# Substitutions in a minibinder against mugwort profilin-1

The target was profilin-1 from Artemisia vulgaris.

Target sequence: SWQTYVDDHLMCDIEGTGQHLTSAAIFGTDGTVWAKSASFPEFKPNEIDAIIKEFNEAGQLAPTGLFLGGAKYMVIQGEAGAVIRGKKGAGGICIKKTGQAMVFGIYDEPVAPGQCNMVVERLGDYLLDQGM

Starting binder sequence: QKAARRKLLKKLKKMRKQVKKELKAAKKKSRKARREFMKKAKKSGQDAQVPEALPEYMHPYIKAYFRLIRKLQKVDRLIKKVKKAQ

Backbone model:
């Protein structure tokens, strides 16, 4: 199930550090929830729609911020059409788009941005390799 | 020493090439297993809005893939470090 992907490959121990993402989810590119961690924020449909729009045309969220569950993230350097990254204090968010999915990872200290990016993006890259 | 550093860099690039080869093989095995799964999962009419996830027997392929990705990242970091020391 997709829940197993969230549990085993996103909420996993990060490189033997004992650290974990705060929350994670997998959405379809149409905004449908495939699976999410119990800790994943209570998001609004318009927040997801804005993220989808950003993947379709980069630069939409930078002036206004990325919102998820009412939390605001400052958009930082991503990869147009492929990766959105955001910062909120010492924590942040990484969203990786594939052909059919968007993989979300949310972190707080002591998890570093690069650790979150690695966990999220390696699963997304794997899904892309599988044609998803 | 420049000669020692050059020798180490050559070793690391050889390791990177081997890891990339193993990764390619792991990807190929995963794609084959997925194709066989998709042939069995020809039943339509289940949850059409959410694509069917790969079955749990694919998890060893996923773990092997991630192990190789981490190894590649480590080798790449070492190569970068050796080059920067110039």
């Amino acid at each position: 199930s997709w829940q197993t992907y969230v549990d085993d490959h996103l909420m996993c121990d990060i490189e033997g550090t004992g650290q974990h993402l705060t929350s994670a989810a997998i959405f379809g590119t149409d905004g449908t929830v495939w699976a999410k961690s119990a800790s994943f924020p209570e998001f609004k449909p318009n927040e997801i729609d804005a993220i989808i729009k950003e993947f379709n045309e980069a630069g939409q969220l930078a002036p206004t911020g990325l919102f998820l569950g009412g939390a605001k993230y400052m958009v930082i350097q991503g990869e147009a059409g492929a990766v959105i990254r955001g910062k909120k204090g010492a924590g942040g968010i990484c969203i990786k788009k594939t052909g059919q999915a968007m993989v979300f990872g949310i972190y707080d200290e002591p998890v570093a941005p690069g650790q979150c990016n690695m966990v999220v993006e390696r699963l997304g890259d794997y899904l892309l390799d599988q044609g998803m | 020493q420049k000669a020692a550093r050059r020798k180490l860099l050559k070793k690391l690039k050889k390791m990177r090439k081997q890891v990339k080869k193993e990764l390619k093989a792991a990807k190929k095995k995963s794609r084959k297993a997925r194709r066989e799964f998709m042939k069995k999962a020809k039943k339509s009419g289940q949850d059409a809005q959410v694509p069917e996830a790969l079955p749990e027997y694919m998890h060893p392929y996923i773990k092997a893939y991630f192990r190789l990705i981490r190894k590649l990242q480590k080798v790449d970091r070492l190569i970068k470090k050796v080059k920067k020391a110039q």

All structures and binding effects described here were predicted by computation, and none was measured.

## Step 1: S30K

The starting design served as the first template, the running best on which substitutions were made. Its Ser30, in helix 1, lay against target Tyr126 and hydrogen-bonded to it. Lysine here was predicted to weaken binding greatly. The variant could not be placed reliably on the target; a long, charged side chain may have suited this close contact poorly. Serine stayed.

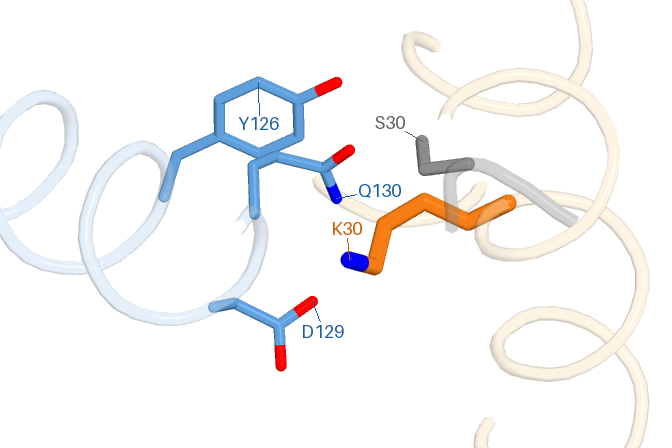
S30K overlaid on the earlier pose near target Tyr126, Asp129 and Gln130, with the old side chain gray, the new one orange and target residues blue. Throughout, dashed lines are the polar contacts of just the one model drawn; the discussion ignores those that don't recur across predictions.

## Step 2: A53Q/M58L/Y65T/F66H

In binder helix 2, Ala53 touched target Ser1, Trp2 and Tyr5, while Met58 had no steady partner. Tyr65 met target Tyr126, and Phe66 met target His9, Arg122 and Leu123. The combination was predicted to be very harmful and was dropped. No dependable complex emerged. Losing hydrophobic ring surface was a plausible cause, but no substitution was isolated.

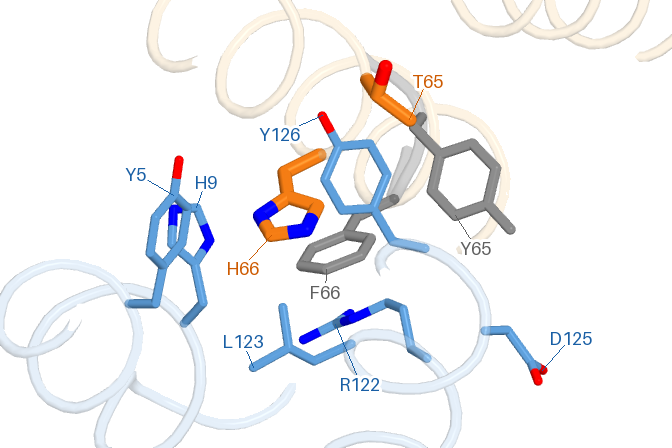
F66H and Y65T with target Tyr5, His9, Arg122, Leu123, Asp125 and Tyr126.

## Step 3: S30D

Aspartate replaced binder Ser30, the hydrogen-bond partner of target Tyr126. This variant was predicted to bind worse and was set aside. Its placement was uncertain, but setbacks with both lysine and aspartate suggested that charge of either sign was unwelcome here.

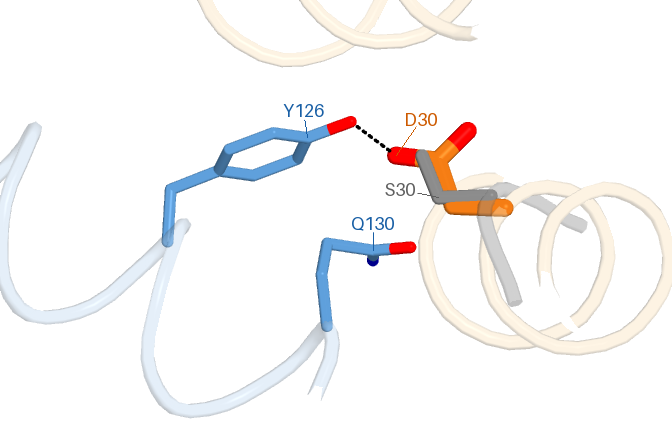
S30D beside target Tyr126 and Gln130.

## Step 4: K27R/F66V

Binder Lys27 rested against target Asp129, and Phe66 against target His9, Arg122 and Leu123. Replacing both was predicted to weaken binding, so the template stood. The binding geometry was unresolved. Arginine preserved the charge whereas valine lacked the ring's reach, making F66V the likelier, though unproven, cause.

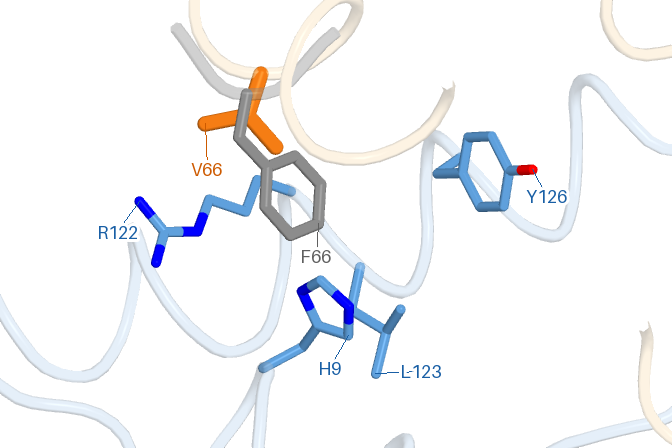
F66V among target His9, Arg122, Leu123 and Tyr126.

## Step 5: Q49L/P51V/I62W/R70E

Gln49, in the binder's loop, hydrogen-bonded to target Thr32, while Pro51 touched target Trp34 and made a backbone hydrogen bond to Trp2. Binder Ile62 contacted target Tyr5, His9 and Tyr126, and Arg70 lay against target Glu15, near the like-charged Arg122. The set was predicted to be harmful and was discarded. Without a trustworthy pose, crowding by the bulky tryptophan remained just one possible explanation.

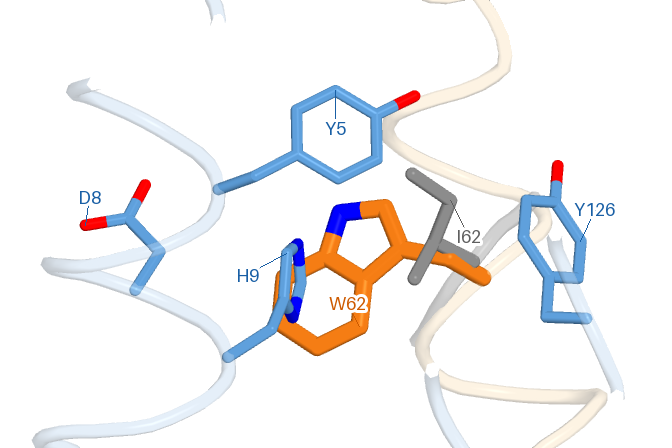
I62W overlaid on the earlier pose, with target Tyr5, Asp8, His9 and Tyr126.

## Step 6: E56D

Glu56, in binder helix 2, only grazed target Thr4. Shortening it to aspartate was predicted to strengthen binding, and the variant became the template. Asp56 hydrogen-bonded to the backbone of target Ser1. Since the charge was unchanged, the gain probably came from holding the carboxylate at a more suitable distance on a less flexible side chain.

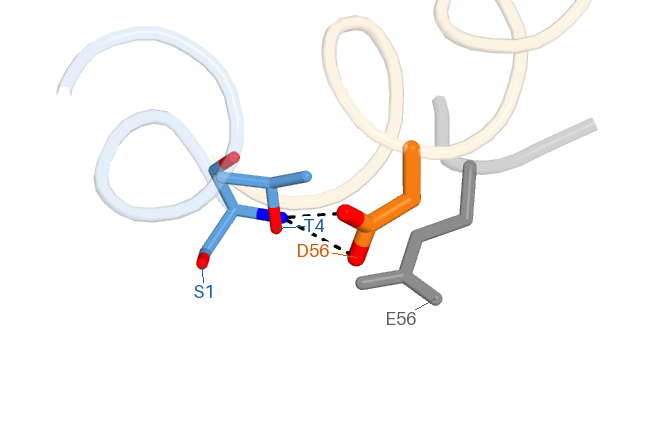
E56D near target Ser1 and Thr4, with the old binder overlaid on the new pose.

## Step 7: M58L

Binder Met58 brushed target Tyr5, Tyr126 and Gln130. The leucine variant was predicted to bind worse and was not kept. Leu58 found no lasting contact, and binder Arg70 sat near the positive target Arg122. In this template, the shorter, branched side chain may have given up light contacts that methionine could reach.

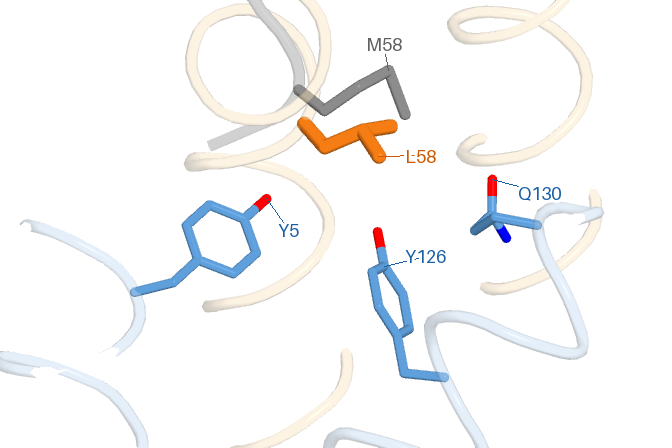
M58L with target Tyr5, Tyr126 and Gln130.

## Step 8: R31S/H59Q/Y65W/R77E

Binder Arg31 formed a salt bridge with target Asp129 and a backbone hydrogen bond to Gln130. His59 touched target Thr4 and Tyr5 and hydrogen-bonded to His9. Tyr65 met target Tyr126, and Arg77 skimmed target Glu15. Together the substitutions were predicted to be harmless, without improving on the template.

Ser31 lost the salt bridge, Gln59 kept the bond to target His9, and Trp65 reached target Asp125 as well as Tyr126. New salt bridges from binder Lys27 to target Asp129 and from binder Arg70 to target Glu15 may have offset the losses.

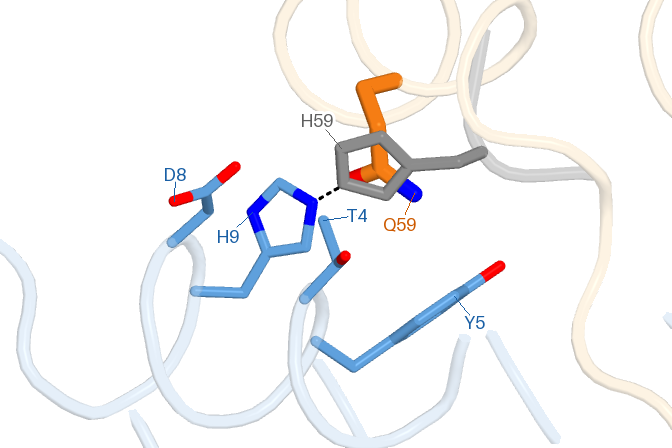
H59Q beside target Thr4, Tyr5, Asp8 and His9.

## Step 9: K27N/P51N

Asparagine replaced both binder Lys27, which touched target Asp129, and binder Pro51, whose backbone bonded to target Trp2. Binding was predicted to be far weaker, and the pair was rejected. No reliable arrangement was found. Proline may have stiffened the start of helix 2, although the loss of lysine beside an acidic residue could also have mattered.

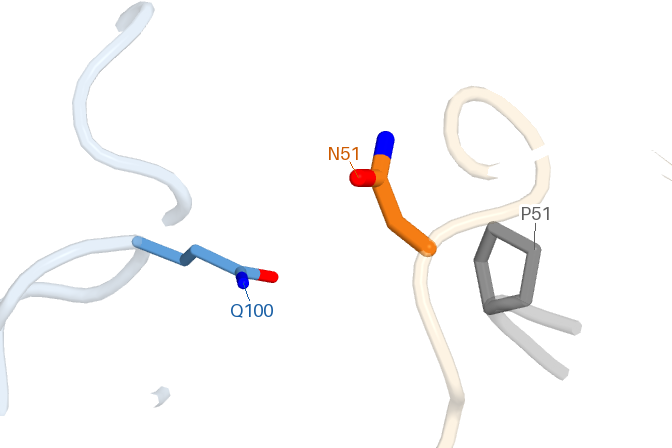
P51N overlaid on the earlier pose, near target Gln100.

## Step 10: R34H/K74T

Arg34, in binder helix 1, lay against target Gln130 and Met132; Lys74, in helix 2, had no regular partner. The substitutions were predicted to leave binding about the same and were not adopted. His34 retained those contacts and hydrogen-bonded to the backbone of target Gln130, while Thr74 stayed free. Binder Arg70 gained a salt bridge to target Glu15, but Ser30 lost its packing against target Tyr126, perhaps an even trade.

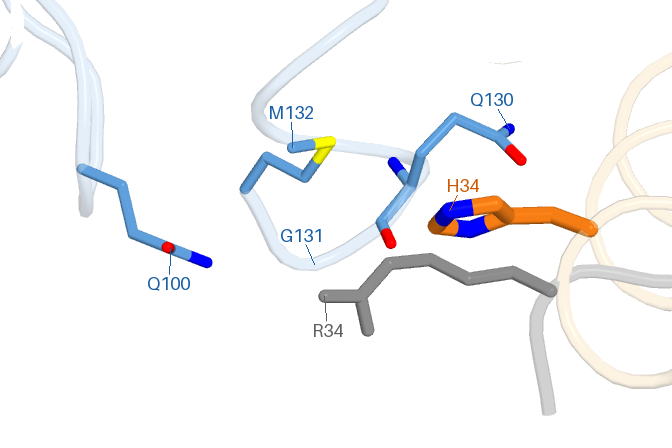
R34H with target Gln100, Gln130, Gly131 and Met132.

## Step 11: R5L/I62A

Binder Arg5, in helix 1, made no steady target contact, whereas Ile62 sat against target Tyr5, His9 and Tyr126. With leucine and alanine in their places, the design was predicted to bind far better and became the template.

Leu5 remained out of contact, and Ala62 still touched both target tyrosines. Binder His59 gained a backbone hydrogen bond to target Tyr5, Phe66 reached target Tyr126, and Gln73 met target Met118, although Pro51 lost its bond to target Trp2. A small, helix-favoring alanine may have let helix 2 settle closer, but its effect was not separated from that of R5L.

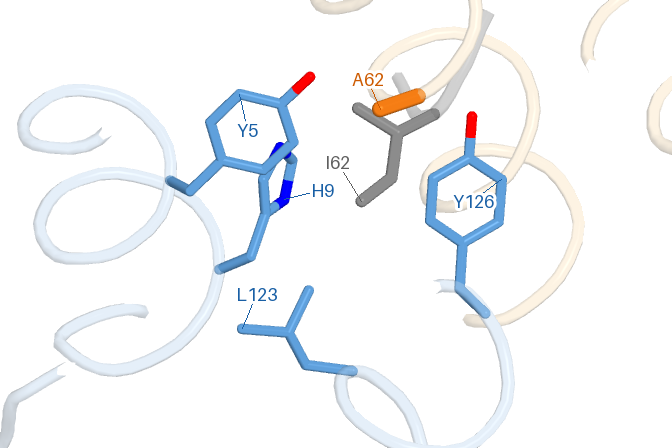
I62A among target Tyr5, His9, Leu123 and Tyr126.

## Step 12: R34H

Binder Arg34 now touched target Gln130 and hydrogen-bonded to its backbone. Histidine alone was predicted to be harmless but no better, leaving the template unchanged. His34 preserved these interactions and added target Met132. Elsewhere, binder Val50 gained contact with target Trp2 and Trp34, while Arg77 lost a salt bridge to target Glu15. Such gains and losses apparently balanced.

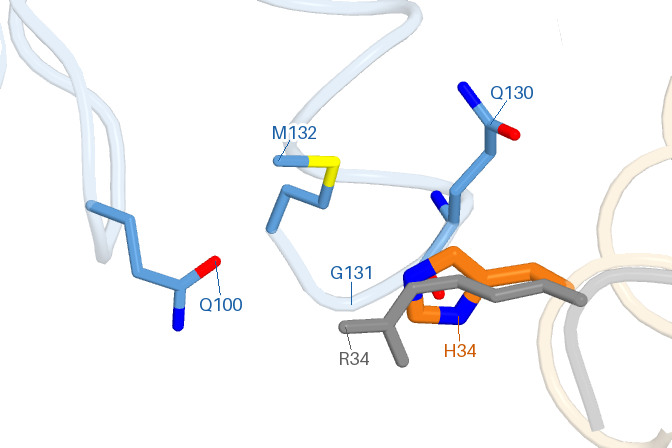
R34H near target Gln100, Gln130, Gly131 and Met132.

## Step 13: Q73A/K74T

Binder Gln73 lay against target Met118 and hydrogen-bonded to target Arg122, while Lys74 still lacked a partner. The pair of substitutions was predicted to weaken binding and was dropped. Ala73 scarcely reached target Glu15, Thr74 made no stable contact, and binder Arg77 lost its salt bridge to Glu15. Removal of the glutamine's interactions seemed the likelier cause, though it was not tested alone.

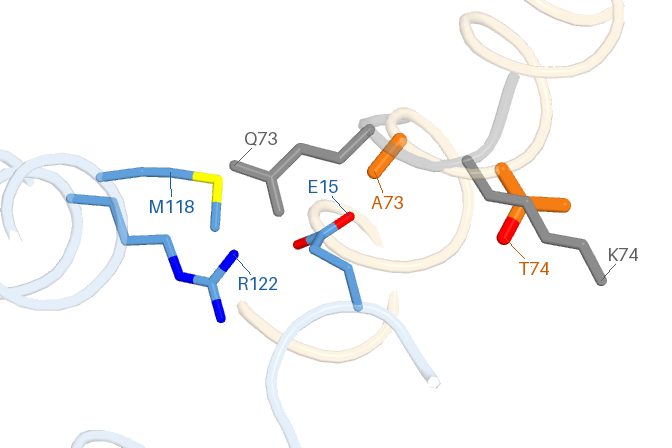
Q73A and K74T with target Glu15, Met118 and Arg122.

## Step 14: S30N/P55M/K74T/K80R

Binder Ser30 hydrogen-bonded to target Tyr126 and Gln130. Pro55, early in helix 2, touched target Ser1 and Trp2 and made a backbone hydrogen bond to Tyr5. Neither Lys74 nor Lys80 steadily engaged the target. The combination was predicted to be helpful and was carried forward as the template.

Met55 kept the backbone bond and spread across target Trp2, Tyr5, Tyr126, Leu127, Gln130 and Met132, a largely hydrophobic patch suited to a flexible, nonpolar side chain. The uncharged Asn30 still bonded to target Tyr126. Thr74 touched target Glu15 and bonded to the Gly16 backbone, and Arg80 formed a salt bridge with Glu15. These gains presumably outweighed losses such as the bridge from binder Arg31 to target Asp129, but no single substitution could be credited.

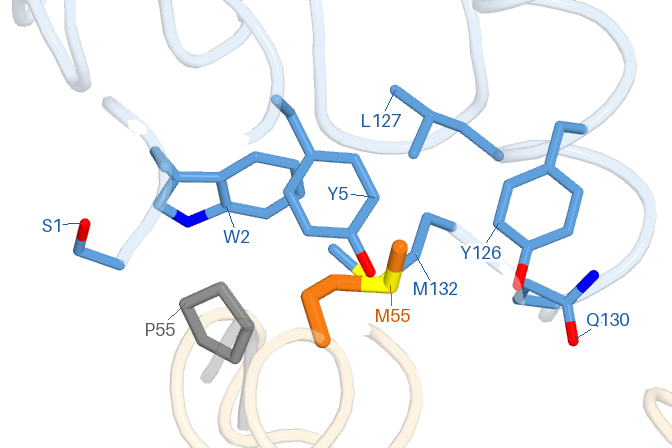
P55M among target Ser1, Trp2, Tyr5, Tyr126, Leu127, Gln130 and Met132.

## Step 15: Q49N

Gln49, in the binder's loop, no longer had a consistent target contact. Shortening it to asparagine was predicted to make little difference, and glutamine stayed. Asn49 was equally unengaged, which probably explained why either amide served.

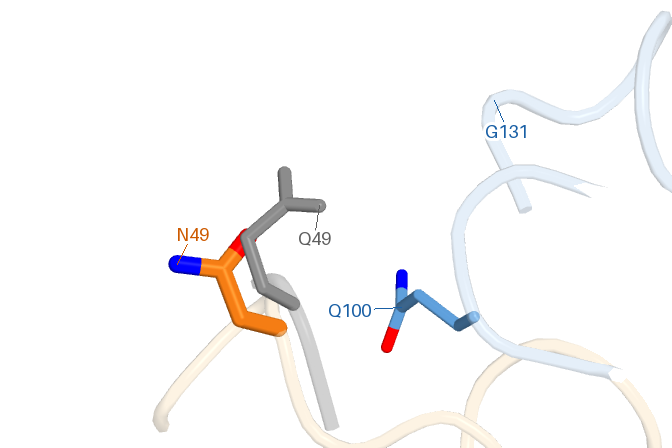
Q49N with target Gln100 and Gly131.

## Step 16: Y65W

Binder Tyr65 rested on target Tyr126. Tryptophan, introduced alone this time, was predicted to be harmful and was not retained. Trp65 kept that contact, but binder Met55 lost target Gln130, His59 lost its backbone bond to target Tyr5, and Thr74 slipped from target Glu15. Despite some gains elsewhere, the larger ring may have shifted the helix. The different template or accompanying substitutions could have masked such a cost in step 8.

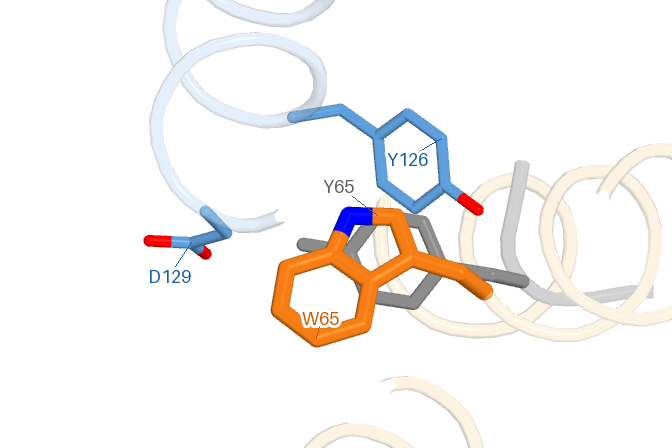
Y65W beside target Tyr126 and Asp129.

## Step 17: R34A

Binder Arg34, which lay against target Gln130, was trimmed to alanine. Predicted binding was essentially unchanged, and the template stood. Ala34 still touched Gln130, while other contacts rearranged. Together with the histidine variants, this suggested that the position needed neither arginine's length nor its charge.

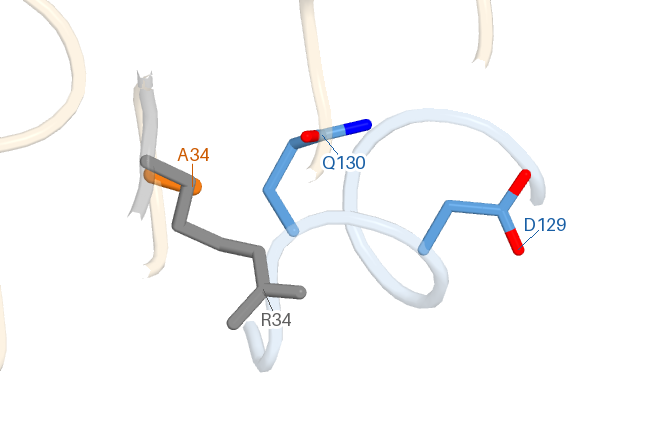
R34A near target Asp129 and Gln130.

## Step 18: F66L

Binder Phe66 contacted target His9, Arg122, Leu123 and Tyr126. Leucine was predicted to be harmless, though it offered no gain and was not adopted. Leu66 retained only His9 and Arg122, and binder Ile69 also came against Arg122. A sizeable aliphatic residue could evidently stand in for the ring. The smaller valine and more polar histidine may have done so less well, but neither was tried alone.

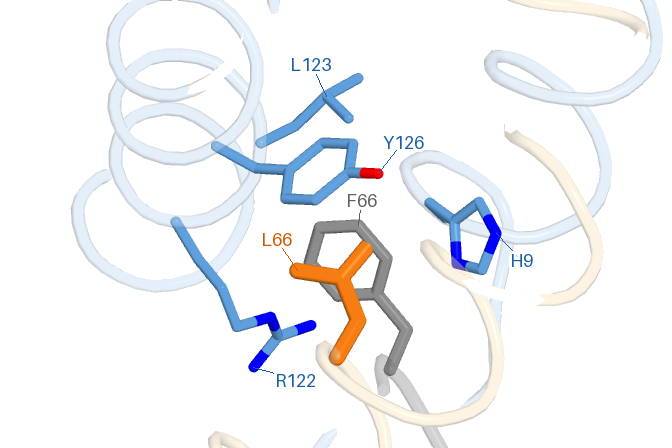
F66L with target His9, Arg122, Leu123 and Tyr126.

## Step 19: M58L/R77Y

Binder Met58 lightly touched target Tyr5, Tyr126 and Gln130. Arg77 lay along target Glu15 and Thr17 and hydrogen-bonded to the Glu15 backbone. The variant was predicted to bind about as well as the template, which was kept.

Leu58 now rested on target Gln130, and Tyr77 kept the packing of arginine without its hydrogen bond. Binder Asn30 and Arg34 gained bonds to Gln130. The contrast with step 7 suggested that leucine's effect depended on its surroundings, or that R77Y compensated.

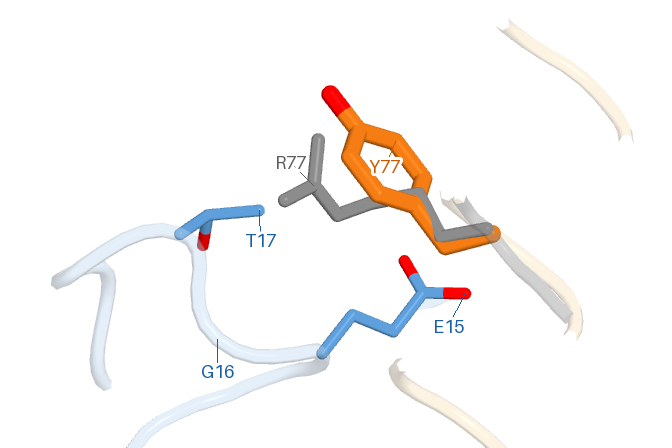
R77Y beside target Glu15, Gly16 and Thr17.

## The resulting design: R5L/S30N/P55M/E56D/I62A/K74T/K80R

The best design was the template from step 14, which also carried the substitutions of steps 6 and 11. It was predicted to bind far better than the starting design, with a confidently modelled interface.

Final binder sequence: QKAALRKLLKKLKKMRKQVKKELKAAKKKNRKARREFMKKAKKSGQDAQVPEALMDYMHPYAKAYFRLIRKLQTVDRLIRKVKKAQ

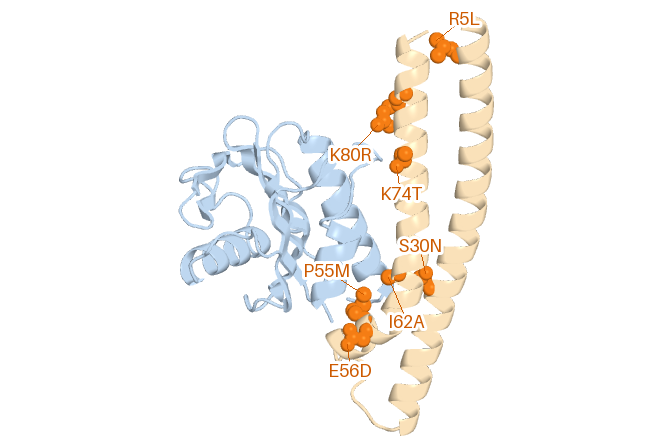
The whole final complex, with the target pale blue, the binder pale orange and side chains that differ from the start as orange spheres.

## What profilin-1 wanted from a binder

The predictions favored an interface carried mainly by binder helix 2, lying across the target helices that bear Tyr5 and Tyr126. Its core combined a long, flexible hydrophobic residue at 55, a small one at 62, tyrosine at 65, and phenylalanine or leucine at 66. The support for Met55 and Ala62 came from combined substitutions.

Around this core, the favored design placed Asp56 by target Ser1, Gln73 by target Met118 and Arg122, and Thr74, Arg77 and Arg80 along the target loop containing Glu15. In helix 1, it kept a compact, neutral hydrogen-bonding residue at 30, facing target Tyr126. Binder positions 34 and 49 tolerated the single substitutions tried.

The predictions argued against charge at binder position 30 and tryptophan at 65, and showed no benefit from leucine at 58. Less directly, combined substitutions cautioned against enlarging position 62, placing a small or polar residue at 66, or removing Pro51 or Gln73.